Researcher: What surface does this nanobody cover on its target, an FeS cluster biogenesis domain-containing protein from Bacillaceae?

The target sequence is: MKLEISQEAAQWYKEELELQANQSLRLFVRYGGVGGLQPGFSLAVKPEQPKEPLTQTSKEEITFYIEEEDSWYFDGHDLTVKYDASLDEPSFDYNETA

The starting binder is: QVKLEESGGGLVQAGGSLRLSCAASGSSVTFLKAGWFRQAPGKEREFVADILFFDGSTYYADSVKGRFTIYRDNYKNTVYLQMNSLKPEDTAVYYCNADSERIHVSYWGQGTQVTVSS

Here is the predicted structure of the unmutated complex.
Amino acid sequence: MKLEISQEAAQWYKEELELQANQSLRLFVRYGGVGGLQPGFSLAVKPEQPKEPLTQTSKEEITFYIEEEDSWYFDGHDLTVKYDASLDEPSFDYNETA
Amino acid sequence: QVKLEESGGGLVQAGGSLRLSCAASGSSVTFLKAGWFRQAPGKEREFVADILFFDGSTYYADSVKGRFTIYRDNYKNTVYLQMNSLKPEDTAVYYCNADSERIHVSYWGQGTQVTVSS
Repeated sequence: MKLEISQEAAQWYKEELELQANQSLRLFVRYGGVGGLQPGFSLAVKPEQPKEPLTQTSKEEITFYIEEEDSWYFDGHDLTVKYDASLDEPSFDYNETA
Repeated sequence: QVKLEESGGGLVQAGGSLRLSCAASGSSVTFLKAGWFRQAPGKEREFVADILFFDGSTYYADSVKGRFTIYRDNYKNTVYLQMNSLKPEDTAVYYCNADSERIHVSYWGQGTQVTVSS
């Protein structure tokens, strides 16, 4: 699976969480929330050091990554993290892997 | 920006009580749940308690069941941890955590020190 993040979304997280250069931000599967790929679950983000990353990308000097233990959630989809200007917040787009 | 601010920590004798408070400020954000973790020197951060916002369900680590109570004030956007029958083993920095429902962020406070002396 592939992880992409727009510069605007990365900047939003950097400012919201007051991240320093070279920090890592994990996208992880949580119970509940809205807008998730699978019923009853959604993604959330938190500052955390990688242990066994499935995929990662760097933007704004921050490493965004997904851990191998969460791979089951994506089931043939890639993730693009975009910025929604109308809501002034990030959004997650799940796209089937070709 | 959402900020979590803990208060109510301090020094207390074994057998005593403290109440921790966690107040959220900043942007209007709907939370899925909030709770408390703690970290003693040289140890990993461990779960203490949480409360789910949609139905008020509470969950506790085994080490604190019967002694600690988590509850919230629906009108003040504040979550409390009542800690009774404190033991020296409860000495730690206590962190408030709240998970947003929509904006996909797990927020953490700066921590408040709780020290329980024998």

Modeller: It covers a helix, neighbouring strands and nearby loops. Every structure and outcome here is a computed prediction, untested by experiment. Numbering runs sequentially along each chain, without an antibody scheme.

The binder's CDR3 loop supplies most contacts. Its H104 and S106 pair backbone to backbone with target V45, while I103 and V105 rest against the helix around target W12. Binder R102 forms a salt bridge with target E89, and Y107 hydrogen-bonds to target E16. The binder's N-terminus also meets the target around E16 and E18.

Researcher: Is the binder predicted to bind better with S100G and H104N, both in CDR3?

Modeller: Yes, better. N104 keeps the histidine's hydrogen bonds to the backbone of target L43 and V45, adds one to Y13, and rests against A44. G100 retains a backbone bond to target R30, though binder V2 loses its bond to E16. The compact amide may suit this site better than a ring, but the changes come together and share the credit. This design becomes the parent, the base for further changes.

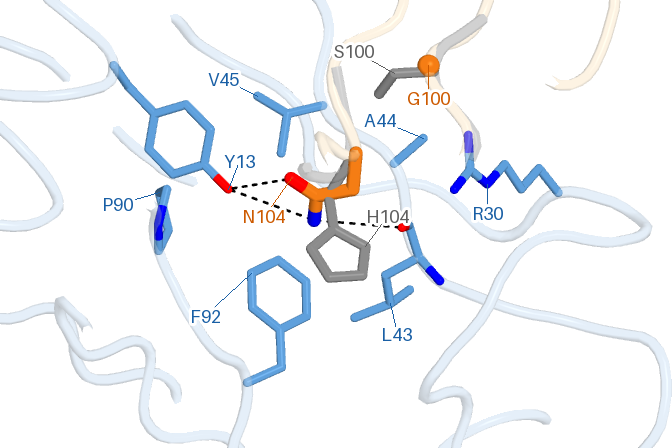
H104N and S100G are shown near target Y13, R30, L43 and V45, with old side chains gray, new ones orange and target residues blue. In every panel, a dashed line is a polar contact in that particular model; the text goes by what most predictions agree on, which may be fewer bonds.

Researcher: How does a design with R102K, I103V and Y107W stack up against the parent?

Modeller: Far behind in predicted binding, with no reliable placement on the target. In the parent, R102 pairs with target E89, I103 touches W12 and E89, and Y107 lies against E16 and L17. Each swap looks conservative, yet together they disturb much of CDR3, and I cannot single one out.

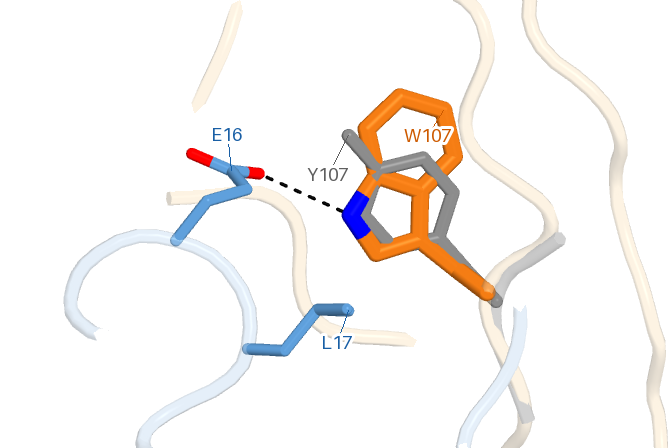
Y107W is shown beside target E16 and L17.

Researcher: What happens to predicted affinity with F31Y in CDR1 and G56D in CDR2?

Modeller: It rises, and both changes are kept. One adds a hydroxyl and the other a charge, but neither position holds a lasting target contact before or after. Binder Q1 gains a backbone hydrogen bond to target E16 elsewhere. The local contacts don't explain the gain.

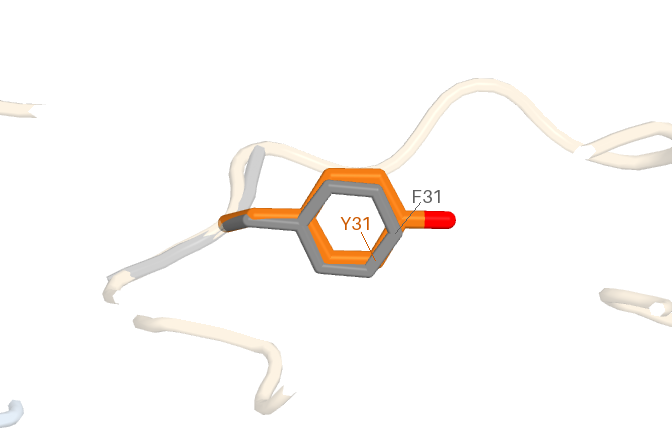
F31Y is shown with no target residue close enough to draw.

Researcher: Should we expect better binding with L52F and G100S?

Modeller: No, the prediction is worse. In CDR2, F52 only grazes target Y31, which leucine doesn't steadily reach. S100 keeps the backbone bond to target R30. However, binder N104 gains a bond to R30 while losing its bonds to Y13 and L43 and its contact with A44. Restoring serine may shift the loop, though L52F could also contribute.

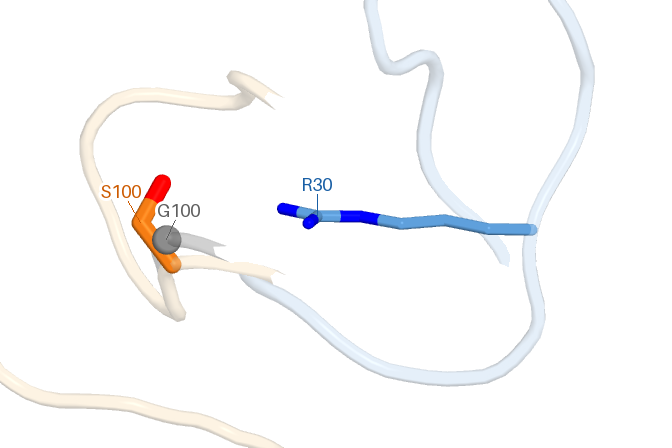
G100S is shown beside target R30.

Researcher: Where does S106E stand against the parent?

Modeller: Far behind on modelled binding. Like serine, the glutamate touches target F28 and pairs with the V45 backbone, and it even adds a salt bridge to K46. Only binder Q1's backbone bond to target E16 disappears, so the contacts hardly explain so large a drop. Fitting a longer, charged side chain against this strand may cost more than the bridge repays.

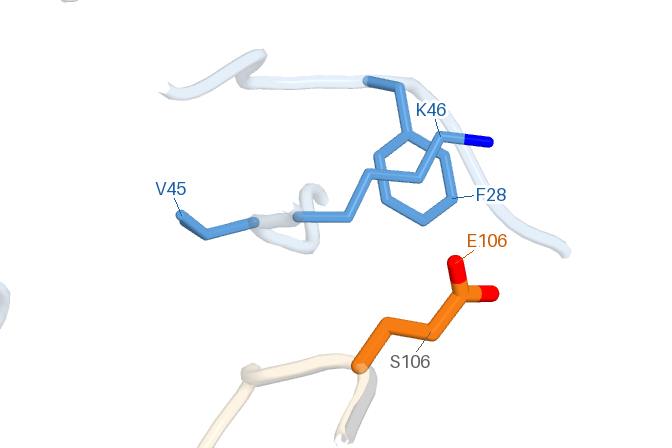
S106E is shown with target F28, V45 and K46.

Researcher: Describe the effect of E101Y and S106L on predicted affinity.

Modeller: It falls steeply, and no dependable complex emerges. The parent's E101 bonds to target R30 through its backbone, while S106 sits against F28. A second larger residue at 106 suggests limited room there, although the tyrosine could be responsible too.

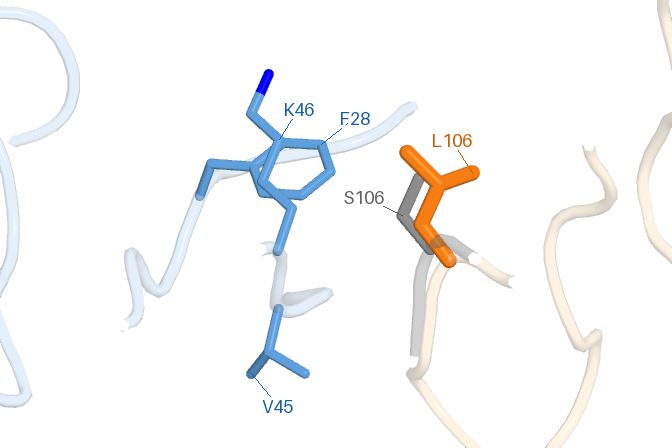
S106L is shown with target F28, V45 and K46.

Researcher: Does D99E, in CDR3, improve predicted binding?

Modeller: Yes, it does. The aspartate only brushes target R30, whereas glutamate forms a salt bridge with it. The charge is unchanged, so the extra methylene probably supplies the reach needed to meet the arginine. As a lone change it earns the credit, and E99 joins the parent.

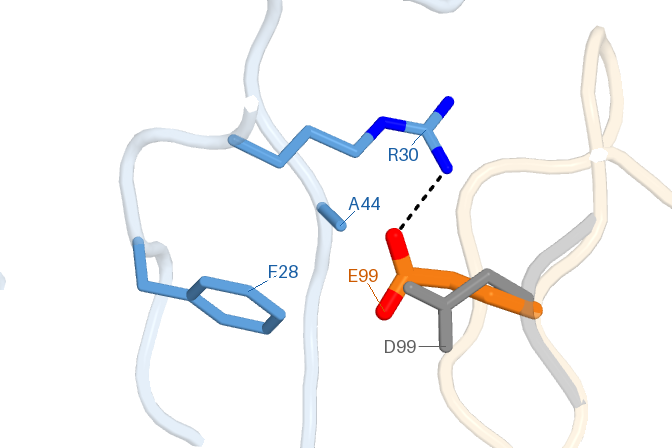
D99E is shown with target F28, R30 and A44.

Researcher: How does G100D with Y107R compare with that parent?

Modeller: It is predicted to trail badly, with its position on the target uncertain. Aspartate restricts the flexible glycine backbone that bonds to target R30. Arginine might seem a natural partner for target E16, but it removes the aromatic ring lying against that residue. Either could be the problem.

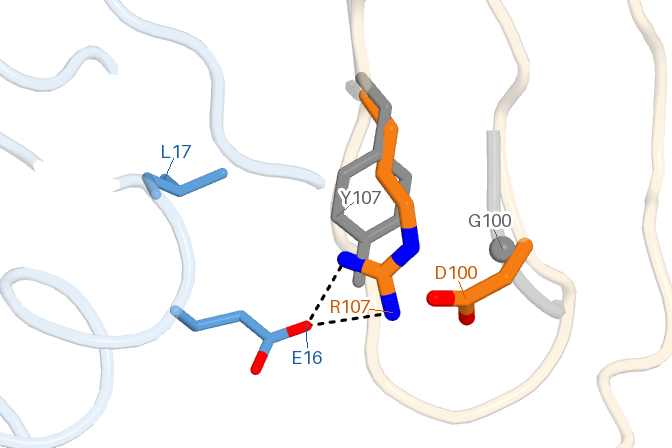
Y107R and G100D are shown with target E16 and L17.

Researcher: Which way does predicted affinity move with L32I, E99Y and E101N?

Modeller: Sharply down, without a trustworthy bound structure. All three parent residues meet target R30: L32 of CDR1 by packing, E99 by a salt bridge and E101 through its backbone. Removing two negative charges around that arginine is a plausible cause, though the reshaped CDR1 side chain may matter too.

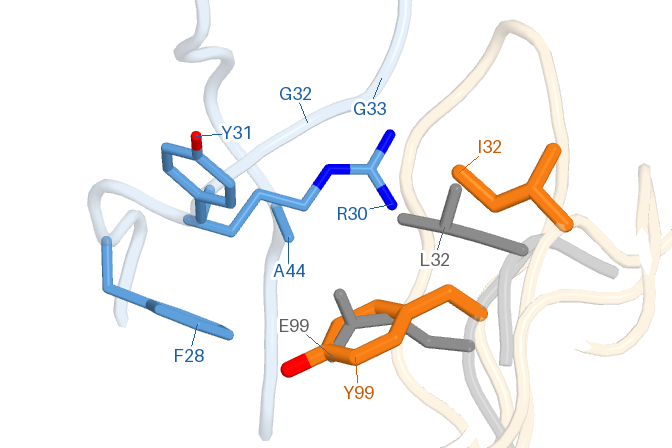
L32I and E99Y are shown near target F28, R30, Y31 and G32.

Researcher: Is modelled binding better with L52F, G100S and N104Y?

Modeller: No, much worse, and the binder cannot be placed with confidence. The first two changes already do worse as a pair, but still give a defined complex. That points to further harm from N104Y, perhaps because a bulky ring cannot fit where asparagine bonds to target Y13 and L43.

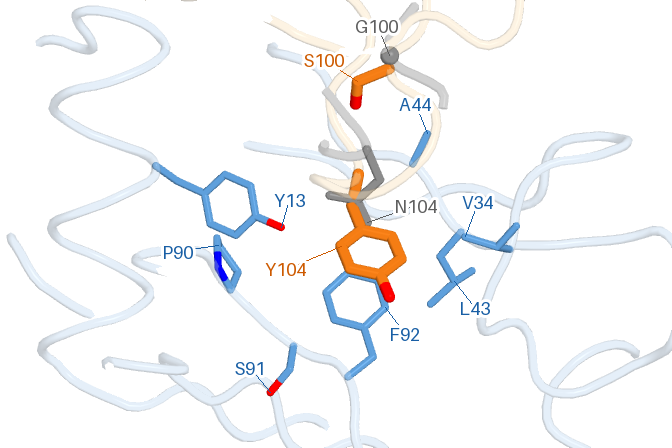
N104Y and G100S are shown near target Y13, L43, A44 and F92.

Researcher: How does F54S measure up to the parent?

Modeller: Roughly level in predicted binding. Neither phenylalanine nor serine at this CDR2 position stays in contact with the target, which probably explains why losing a large ring matters so little. The parent keeps F54.

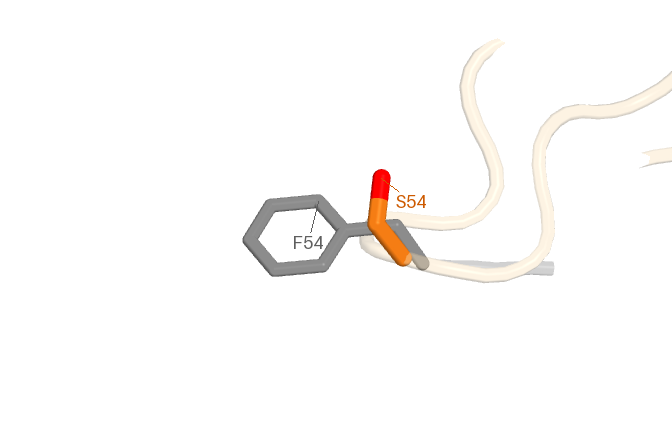
F54S is shown with no target residue near enough to draw.

Researcher: What does R102T do to computed affinity?

Modeller: It falls. Threonine still touches target V34, but it is short and neutral, and the salt bridge to E89 is gone. The neighbouring binder residue I103 also loses contact with E89. Arginine's length and charge seem to secure this part of CDR3.

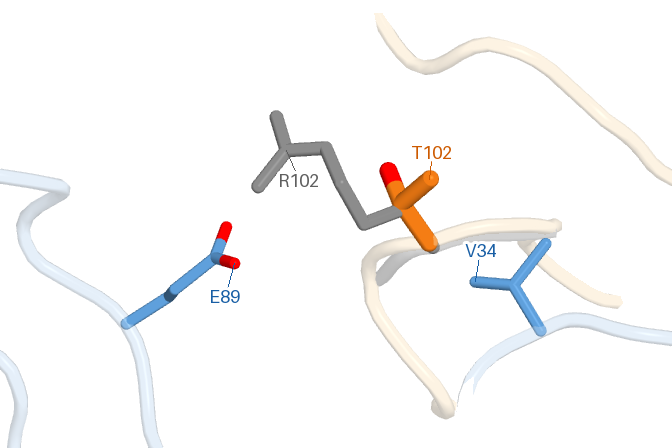
R102T is shown with target V34 and E89.

Researcher: Are L32I and E99R expected to strengthen binding?

Modeller: No, predicted binding is far weaker, with no clear docking position. The parent's L32 rests against target R30 and G32, and E99 pairs with R30. Reversing that charge would set two arginines together, so repulsion is a likely cause. Still, both designs that remove the acid at 99 also carry L32I, so their effects cannot be separated.

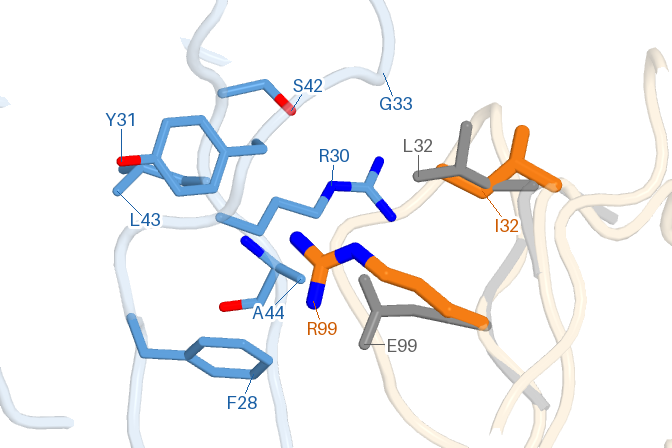
L32I and E99R are laid onto the parent's pose near target F28, R30 and Y31.

Researcher: How does a design with G100I, N104V and Y107H fare against the parent?

Modeller: Far behind in the predictions, and its bound arrangement is unresolved. Isoleucine adds branched bulk where glycine bonds to target R30. Valine has no amide to bond with target Y13, and histidine offers E16 a smaller ring than tyrosine does. Any of these could contribute.

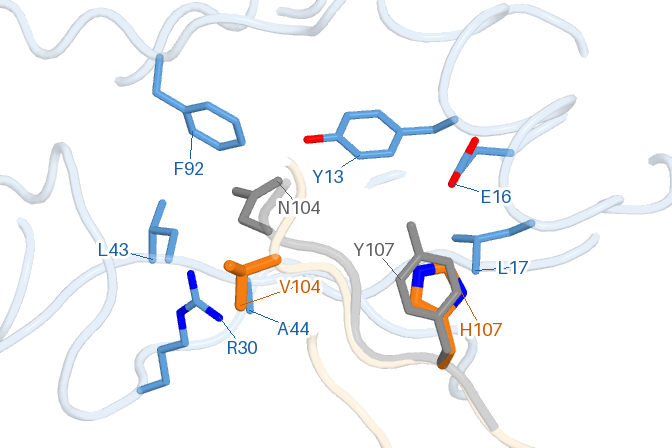
N104V and Y107H are laid onto the parent's pose near target Y13, E16, L17 and L43.

Researcher: How does predicted affinity respond to L52W, F53Y and Y107W?

Modeller: It rises, and all three carry forward. W52 packs against target Y31, giving CDR2 a contact that leucine lacks. Position 53 still has no lasting contact, and W107 preserves the tyrosine's hydrogen bond and packing with target E16. Elsewhere, binder Q1 and V2 gain hydrogen bonds to E16, and L32 reaches target G33.

The broad ring at 52 is an appealing explanation, but no design isolates it. Y107W also appears in an earlier design that fares badly, so a poor combination need not condemn each member.

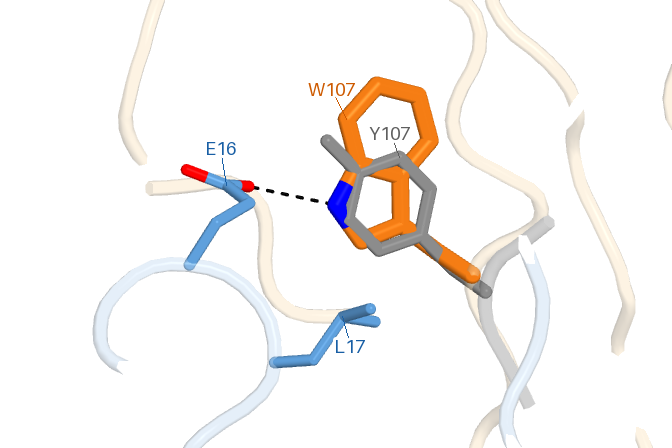
Y107W is shown next to target E16 and L17.

Researcher: Does the prediction improve with E101L and N104I?

Modeller: No, it is far worse, with no convincing complex. The parent's E101 makes backbone bonds to target R30 and V34 and rests against V34, while N104 bonds to Y13, L43 and V45. Hydrophobic replacements could keep backbone bonds in principle, but they remove a charge and an amide that may help position the loop.

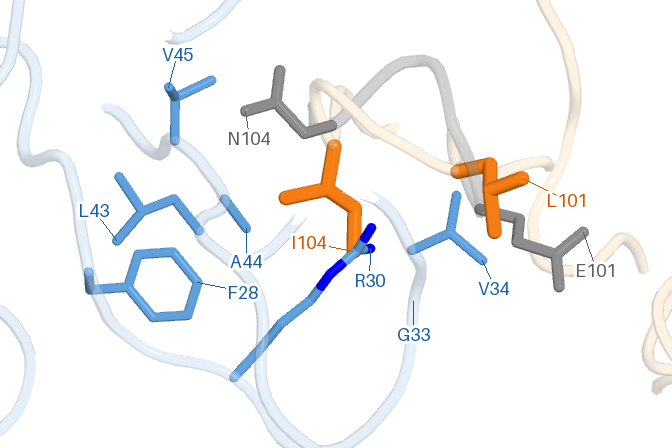
N104I and E101L are shown near target R30, V34, L43 and V45.

Researcher: Where do R102M and N104I together leave the design relative to the parent?

Modeller: Far behind on expected binding, again without a reliable placement. Methionine is long but cannot reproduce arginine's salt bridge to target E89, and isoleucine cannot make asparagine's side-chain hydrogen bonds. Every design replacing N104 does very poorly, although each includes other changes.

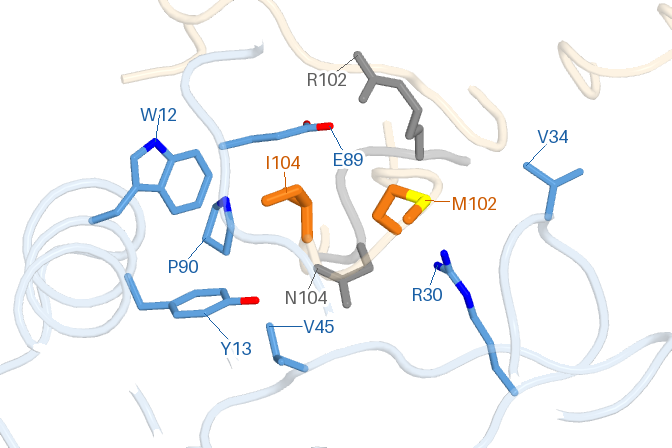
N104I and R102M are shown near target Y13, V34, V45 and E89.

Researcher: What becomes of predicted affinity with R102I and I103V?

Modeller: It drops. I102 still touches target V34 and V103 still touches W12, but both lose E89. Binder L32 also loses its packing with target G33, and E101 its packing with V34. As with R102T, the missing salt bridge is a likely cause, and shortening I103 may add to it.

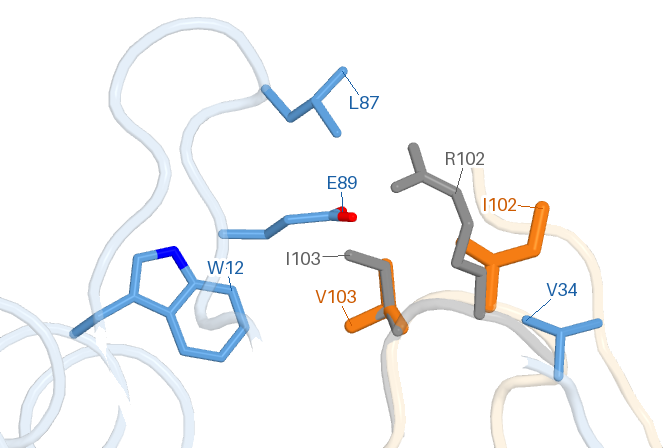
R102I and I103V are shown with target W12, V34, L87 and E89.

Researcher: Which design is best overall?

Modeller: The one carrying F31Y, L52W, F53Y, G56D, D99E, S100G, H104N and Y107W. Its predicted binding is far better than that of the starting design, and its interface is modelled with confidence.

Its sequence is: QVKLEESGGGLVQAGGSLRLSCAASGSSVTYLKAGWFRQAPGKEREFVADIWYFDDSTYYADSVKGRFTIYRDNYKNTVYLQMNSLKPEDTAVYYCNAEGERINVSWWGQGTQVTVSS

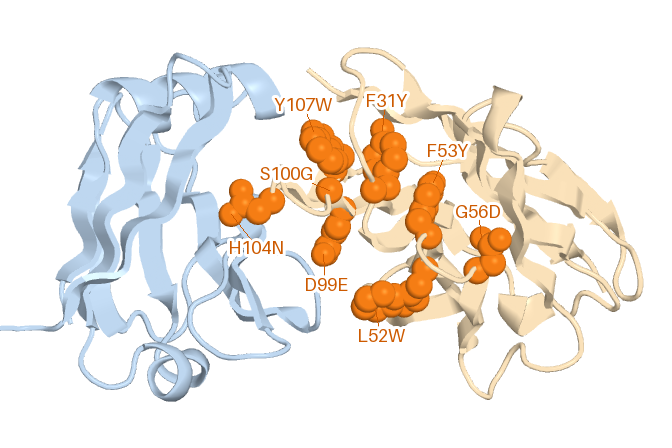
The whole final complex is shown with the target pale blue, the binder pale orange and side chains that differ from the start as orange spheres.

Researcher: What does this target want from a binder?

Modeller: The predictions favor a CDR3 that pairs with the backbone of target V45 through compact polar residues, asparagine at 104 and serine at 106. Hydrophobic I103 and V105 cover the helix around target W12. Two salt bridges have support from single changes: binder E99 to target R30, and binder R102 to target E89. Both seem to need reach as well as the matching charge.

With less direct evidence, the predictions also favor glycine at 100, tyrosine or tryptophan at 107 against target E16, and tryptophan at 52 against target Y31. Binder L32 and the N-terminus add further contacts, while position 54 tolerates serine.

They argue against removing either bridging charge, putting bulky or hydrophobic residues at 104, or enlarging 100 or 106. At 106, even a new salt bridge comes with a large loss in predicted binding.